# Nanobody contacts with PqqD

The target is coenzyme PQQ synthesis protein D (PqqD) from Cyanophyceae.

Target sequence: MSILLKQLTSNQSEIAAQVLDGELIIINLSDGVYYSMDEIGADVWVLLEQGYSLSAISQTLSVAYNIPQNTIEDDLQALGQQLISENLVRVSEQDLSTQSSLPQLETIRDSYRSPILNIYRDMADMLALDPPMPDLKEVPWK

Starting nanobody, numbered sequentially: QVQLQESGGGLVQAGGSLRLSCAASGSTGEAIITGWYRQAPGKQREFVAISLGDEERFAGSVKGRFTISRDNAKNTVYLQMNSLEPEDTAVYYCNVIKYSGIYWGQGTQVTVSA

Computed backbone of the complex, before any changes:
């Protein structure tokens, strides 16, 4: 299913996200999985948070980097599906016809690179494991 | 290698306060994410609080009662727990995420009596 024209809304109550030194860091608070994206991916996230569709963002990136729009749309369709499957965003039924202009980039990077969502599940795995057999200070419930 | 040590746990009556400390030793690089988790008997470890850049987030059950802070000079993270309830009884773990890896403390017991 194409999500390029859909409103994607971040799951604000279930995640924390911040750009640190040009890198986006997201943590999903429900399961402890955290994520990173650099440069282009961080820019896409910031524009999603402002309410722009992936189609509008793709057009802005196409103009800024002189890359065919359909190439960028393929990249952002894939990224958006990842964001949905990781429960970082949800599809909204909000009417996008109220948007009047394309987004503007705050920074033009040296070049366009396909955004990649880096996924770090080590903390979630550690949260699911029983702790090592510690000393007796954990005993109150045993 | 970073090692974390929690302290400040103990027995407190409902309505009371505790401040947990988490001191880091070893690598002193800046953490990306610092946080607190807790585990009550028979339950999975659950999220309590995190700090990510200038954003702070709390579990709904502790929002408004707990605050998180850190002292980078002492390489220490704090969890201030106010208006404690018996349901806050758990082992509390501090957590630090750095570019070098994910680090957990040993845990400190907090027991809140009715």
């Amino acid at each position: 299913m194409s999500i390029l024209l859909k409103q994607l809304t971040s799951n604000q109550s279930e995640i924390a996200a911040q750009v640190l030194d040009g890198e986006l860091i997201i943590i999903n608070l429900s399961d402890g999985v955290y994520y990173s994206m650099d440069e282009i991916g961080a820019d896409v996230w910031v524009l999603l948070e402002q309410g722009y569709s992936l189609s509008a963002i793709s057009q802005t990136l196409s103009v800024a980097y002189n890359i065919p729009q359909n190439t960028i749309e393929d990249d952002l369709q894939a990224l958006g599906q990842q964001l949905i499957s990781e429960n970082l965003v949800r599809v909204s039924e909000q009417d996008l016809s109220t948007q009047s202009s394309l987004p503007q980039l705050e920074t033009i990077r040296d070049s366009y690179r396909s955004p990649i969502l880096n996924i770090y599940r080590d903390m979630a795995d550690m949260l699911a494991l029983d702790p090592p057999m510690p000393d007796l200070k954990e005993v109150p419930w045993k | 290698q970073v090692q974390l040590q929690e302290s400040g746990g103990g027995l407190v009556q409902a309505g009371g306060s505790l401040r947990l400390s988490c001191a880091a030793s070893g690598s002193t690089g800046e953490a990306i994410i610092t946080g607190w988790y807790r585990q009550a008997p028979g339950k999975q470890r659950e999220f309590v609080a995190i700090s990510l850049g200038d954003e702070e987030r709390f579990a709904g059950s502790v929002k408004g009662r707990f605050t998180i802070s850190r002292d980078n000079a002492k390489n220490t993270v704090y969890l201030q727990m106010n208006s404690l309830e018996p349901e806050d009884t758990a082992v509390y773990y501090c957590n630090v995420i750095k570019y070098s890896g994910i680090y957990w403390g040993q845990g400190t017991q907090v027991t809140v009596s009715a």

All structures and binding effects here are computed predictions, not experimental measurements.

## Contacts across the CDR loops

Problem: Binder Ile32 (CDR1) contacts target Ile25, while binder Leu52 (CDR2) covers target Ala16, Ala17, Gln18 and Ile25. How do the replacements Ile32 to Asn and Leu52 to Met compare with the starting baseline?

Solution: Predicted binding is weaker. The pose shifts, Asn32 only grazes target Leu20, and Met52 keeps the other contacts but loses Ile25. Uncovering this hydrophobic residue may be the cost.

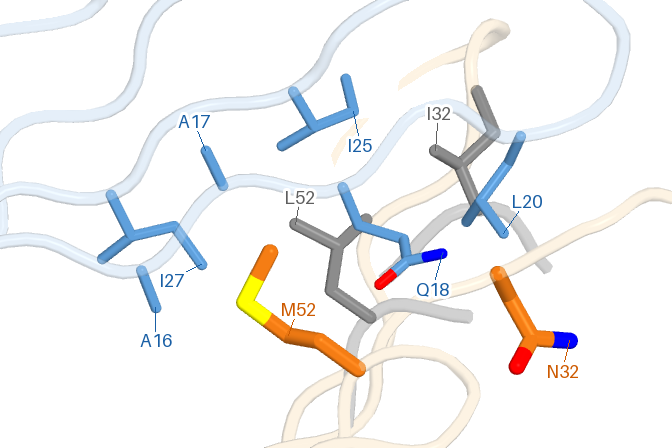
Ile32 to Asn and Leu52 to Met near target Gln18, Leu20 and Ile25, with old side chains gray, new ones orange and target residues blue. Each close-up shows one of several predicted models, with close polar atoms joined by dashes; the text counts only contacts that most of the models share.

Problem: In CDR3, Ile97 rests against target Tyr34 and Met123, and Tyr99 hydrogen-bonds to target Glu23. What follows from Ile97 to Trp with Tyr99 to Phe?

Solution: The candidate underperforms in silico and cannot be placed reliably. Phe lacks the hydrogen-bonding hydroxyl and Trp may be too bulky, but their effects are inseparable.

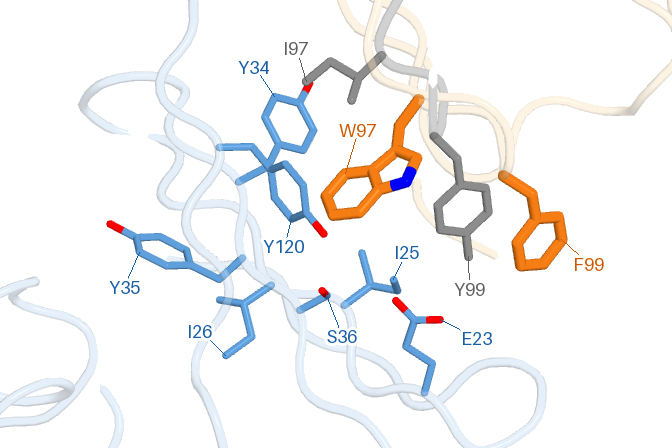
Ile97 to Trp and Tyr99 to Phe near target Glu23 and Tyr34.

Problem: Ile32 touches target Ile25, and Tyr99 bonds to target Glu23. What about Ile32 to Val with Tyr99 to Glu?

Solution: Predicted binding weakens. In a shifted pose, Val32 still reaches Ile25, but Glu99 finds no lasting partner, possibly because Glu23 repels it.

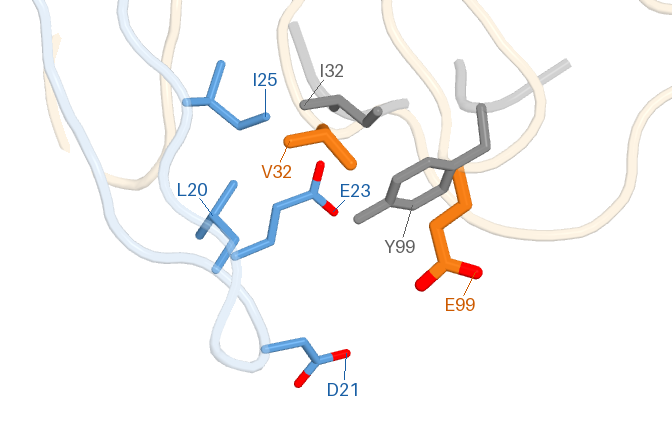
Ile32 to Val and Tyr99 to Glu near target Glu23 and Ile25.

Problem: Ile33 (CDR1) meets target Ile27, and Ile102 (CDR3) meets target Asp122 and Met123. How does Ile33 to Leu with Ile102 to Leu fare?

Solution: It underperforms badly in silico, leaving the binding geometry uncertain. Both replacements preserve hydrophobicity, so side-chain shape may matter, though no contacts are available to confirm this.

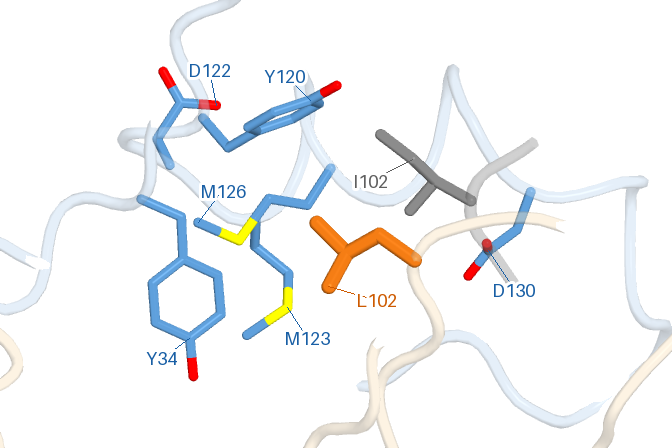
Ile102 to Leu near target Asp122 and Met123.

## Around CDR2

Problem: Leu52 covers target Ala16 through Gln18 and Ile25. Arg57 hydrogen-bonds to the backbone of target Gln12 and Ile15 and leans on target Ala16 and Leu29. What do Leu52 to Lys and Arg57 to Phe do?

Solution: Predicted binding is about the same, and the baseline stays. The nanobody adopts a different pose, with Lys52 against Ala16 and Phe57 against Leu29. That rearrangement may offset the lost hydrogen bonds.

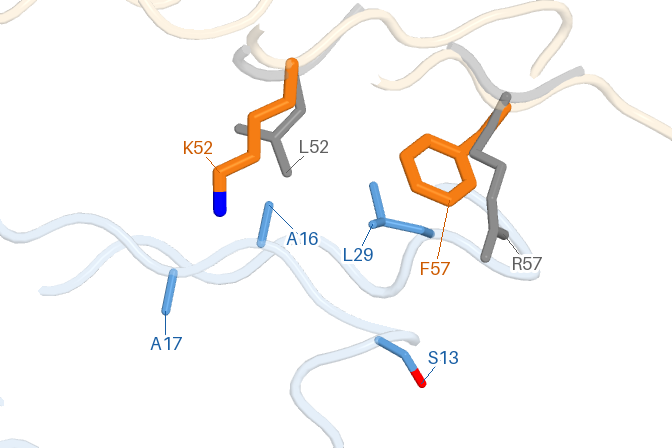
Leu52 to Lys and Arg57 to Phe near target Ala16 and Leu29, with the old binder overlaid on the new pose.

Problem: Gly53 lightly brushes target Gln18 and Leu20, while Arg57 holds the target backbone. What happens with Gly53 to Asn and Arg57 to Gln?

Solution: Predicted binding is much weaker, with no dependable pose. Asn may strain a turn suited to glycine, or Gln may supply neither arginine's reach nor a ring's packing surface.

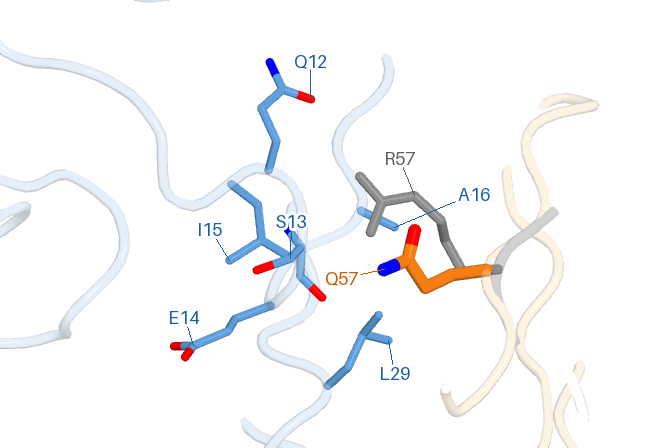
Arg57 to Gln near target Gln12, Ile15 and Ala16, with the variant overlaid on the earlier pose.

Problem: Leu52 and Arg57 both contact target Ala16, among other partners. How does Leu52 to Gln with Arg57 to Lys compare?

Solution: This candidate underperforms by a wide margin in silico, and its placement is unresolved. Keeping the positive charge at 57 is not enough here, although Gln52 could be responsible.

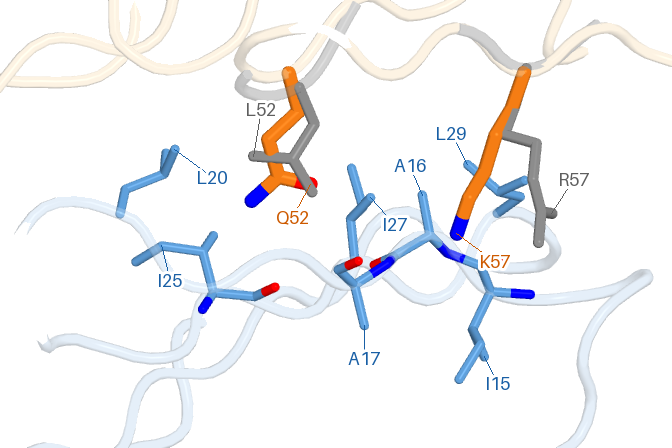
Leu52 to Gln and Arg57 to Lys near target Ala16 and Ile25, with the variant overlaid on the earlier pose.

Problem: Asp54 (CDR2) just reaches target Gln18, and Ile97 sits against target Tyr34 and Met123. What comes of Asp54 to Leu with Ile97 to Thr?

Solution: The result is weaker predicted binding and no trustworthy pose. Small, polar Thr may cover Tyr34 poorly, but Leu54 could also contribute.

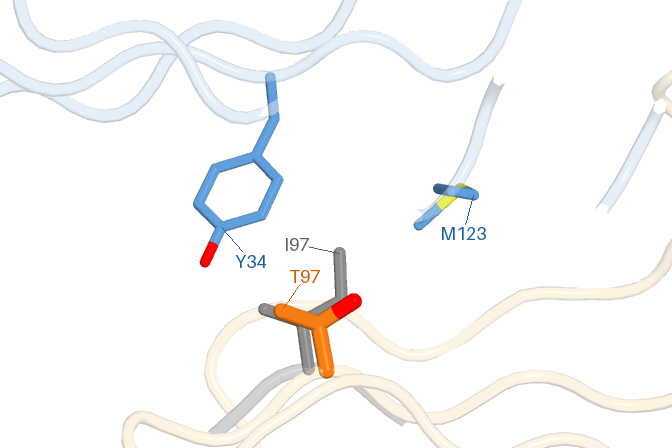
Ile97 to Thr near target Tyr34 and Met123.

Problem: Arg57 bonds to the target backbone, and Ile97 contacts target Tyr34 and Met123. What is the effect of Arg57 to Tyr with Ile97 to Phe?

Solution: The candidate outperforms in silico, and both replacements enter the baseline. Tyr57 gives up the backbone bonds but retains Ala16, while Phe97 lies against target Tyr34 and Tyr120. As the pose shifts, binder Asn95 gains a hydrogen bond to Tyr34 and the framework releases target Met123 and Leu127. Aromatic packing plausibly helps, though neither replacement is tested alone.

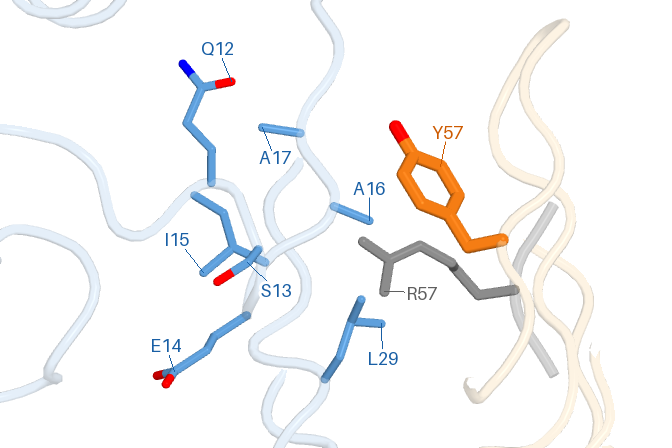
Arg57 to Tyr near target Ile15 and Ala16.

## CDR1, CDR3 and the target's tyrosines

Problem: Ile32 touches target Ile25, and Ile102 now contacts target Tyr34 and Tyr120. What do Ile32 to Lys and Ile102 to Leu bring?

Solution: Predicted binding is stronger, and both join the baseline. Lys32 forms a salt bridge with target Asp21, and Leu102 keeps Tyr34. The pose shifts, bringing binder Ile33 onto target Leu20 and breaking the bond from Tyr99 to target Glu23. The charge pairing may drive the gain. Leu102 also appeared in a much weaker candidate, so its value may depend on context.

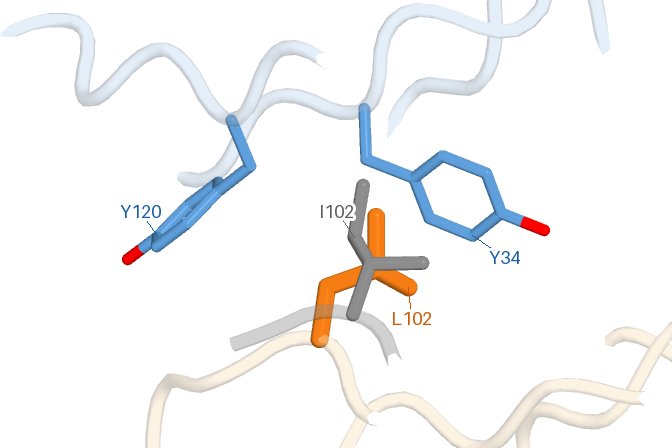
Ile102 to Leu near target Tyr34 and Tyr120.

Problem: Thr34 (CDR1) has no consistent partner, whereas Phe97 now nestles against target Ile25, Tyr34 and Tyr120. How does Thr34 to Met with Phe97 to Arg perform?

Solution: Predicted binding is far weaker. Met34 remains unengaged. Arg97 keeps target Tyr34 and pairs with target Asp122, but loses Ile25 and Tyr120. In the shifted pose, binder Lys32 trades target Asp21 for Glu23, and binder Tyr37 loses its hydrogen bond to Tyr34. The new salt bridges apparently cannot repay these losses.

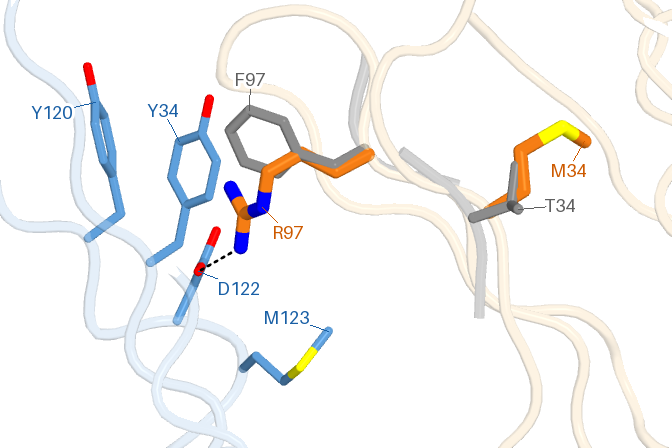
Phe97 to Arg and Thr34 to Met near target Tyr34, Tyr120 and Asp122, with the old binder overlaid on the new pose.

Problem: Phe58 (CDR2) makes no regular target contact, and Phe97 touches target Ile25, Tyr34 and Tyr120. What about Phe58 to Tyr with Phe97 to Arg?

Solution: The pair underperforms in silico. Tyr58 gains no partner, while Arg97 again pairs with target Asp122 amid similar contact losses, suggesting that position 97 is responsible.

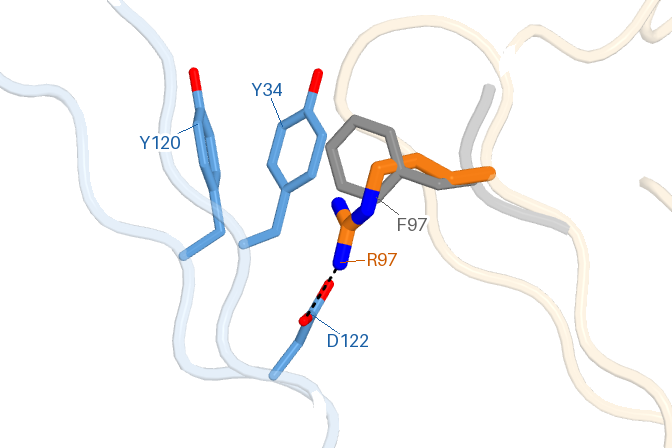
Phe97 to Arg near target Tyr34, Tyr120 and Asp122, with the old binder overlaid on the new pose.

## CDR3 and the target's acidic residues

Problem: Glu56 (CDR2) has no stable contact, and Ser100 (CDR3) skims target Glu23 and Tyr120. What follows from Glu56 to Asn with Ser100 to Arg?

Solution: Predicted binding is essentially unchanged, so neither is kept. Asn56 stays unengaged. Arg100 forms a salt bridge with Glu23 and both hydrogen-bonds to and rests on Tyr120. The contacts do not explain the absence of a gain.

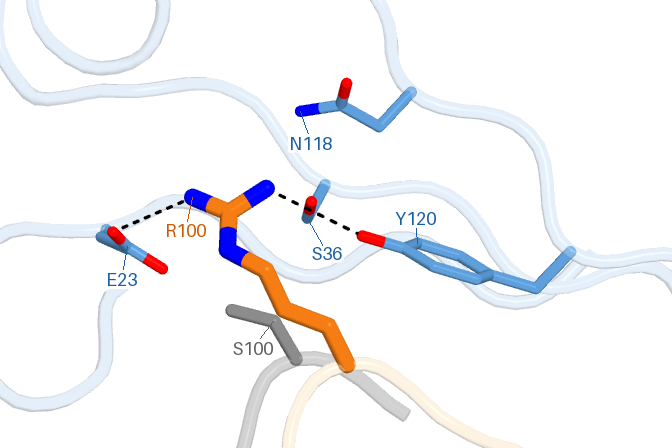
Ser100 to Arg near target Glu23 and Tyr120.

Problem: Phe97 contacts target Ile25, Tyr34 and Tyr120, with Ser100 grazing target Glu23 and Tyr120. How do Phe97 to Arg and Ser100 to Arg fare together?

Solution: They underperform heavily in silico. The pose shifts, pairing Arg97 with Glu23 and Arg100 with target Asp38. Arg97 retains Ile25 and Tyr34 but loses Tyr120, and binder Tyr37 leaves Tyr34. Since Arg100 was tolerated before, Arg97 is the likelier cause.

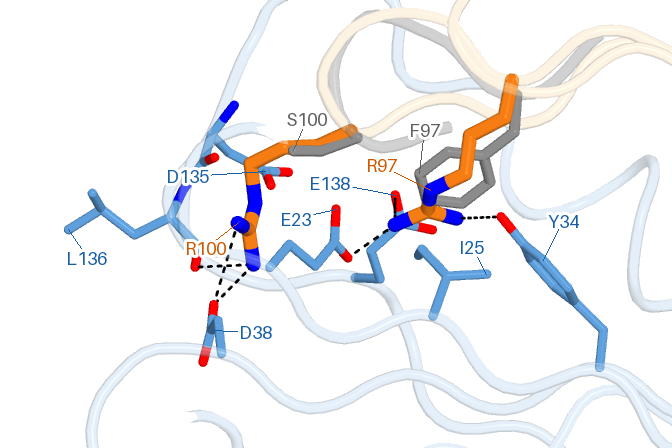
Phe97 to Arg and Ser100 to Arg near target Glu23, Tyr34 and Asp38, with the old binder overlaid on the new pose.

Problem: Phe97 lies against target Ile25, Tyr34 and Tyr120, while Tyr99 now lacks a steady partner. What results from Phe97 to Arg with Tyr99 to Trp?

Solution: Much weaker binding is predicted. Trp99 scarcely reaches target Glu23, and Arg97 pairs with target Asp122 as the pose shifts. Every Arg97 candidate loses both that position's Tyr120 contact and binder Tyr37's hydrogen bond, a plausible shared explanation.

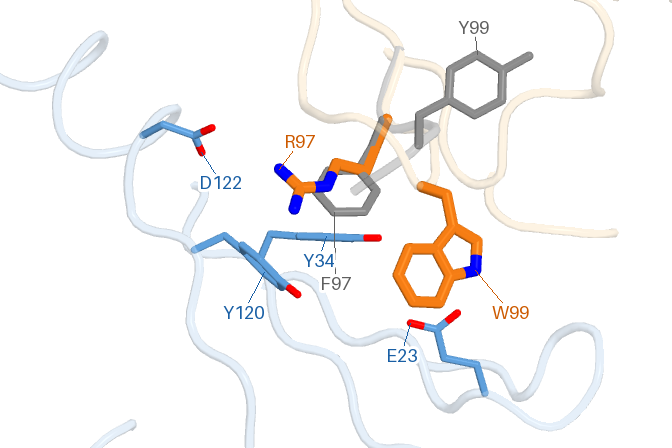
Phe97 to Arg and Tyr99 to Trp near target Glu23, Tyr34 and Asp122, with the old binder overlaid on the new pose.

## What PqqD asks of a binder

The best design carries Ile32 to Lys, Arg57 to Tyr, Ile97 to Phe and Ile102 to Leu. It far outperforms the start in silico, with moderate confidence in its modelled interface.

Final sequence: QVQLQESGGGLVQAGGSLRLSCAASGSTGEAKITGWYRQAPGKQREFVAISLGDEEYFAGSVKGRFTISRDNAKNTVYLQMNSLEPEDTAVYYCNVFKYSGLYWGQGTQVTVSA

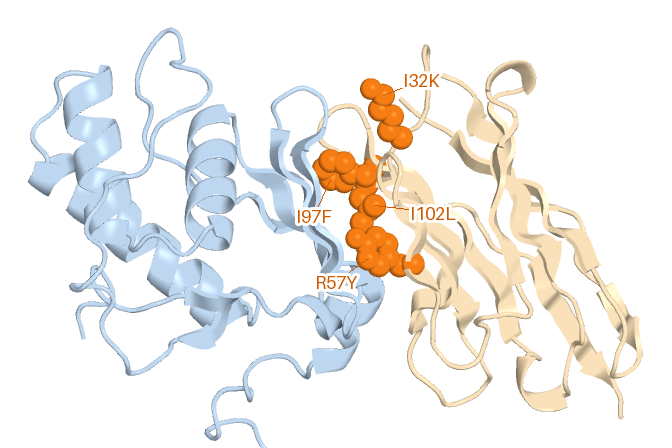
The final complex, with the target pale blue, the binder pale orange and replaced side chains as orange spheres.

The predictions favor hydrophobic coverage of the target's strands. Binder Phe97 covers target Ile25, Tyr34 and Tyr120, while binder Leu102 adds packing and Tyr37 and Asn95 supply hydrogen bonds at Tyr34. Nonpolar binder Ile33, Phe47, Ile50 and Leu52 cover target Leu20, Ile25, Ile27, Leu29 and the Ala16 to Gln18 stretch, with aromatic Tyr57 also on Ala16.

Positive charge appears to suit the acidic loops, where binder Lys32 meets target Asp21 and framework Arg45 meets target Asp122. Above all, the predictions argue against Arg at 97, even when it makes a salt bridge. With less certainty, because replacements come in pairs, they also disfavor Trp or Thr at 97, Gln or Lys at 57 and Glu at 99.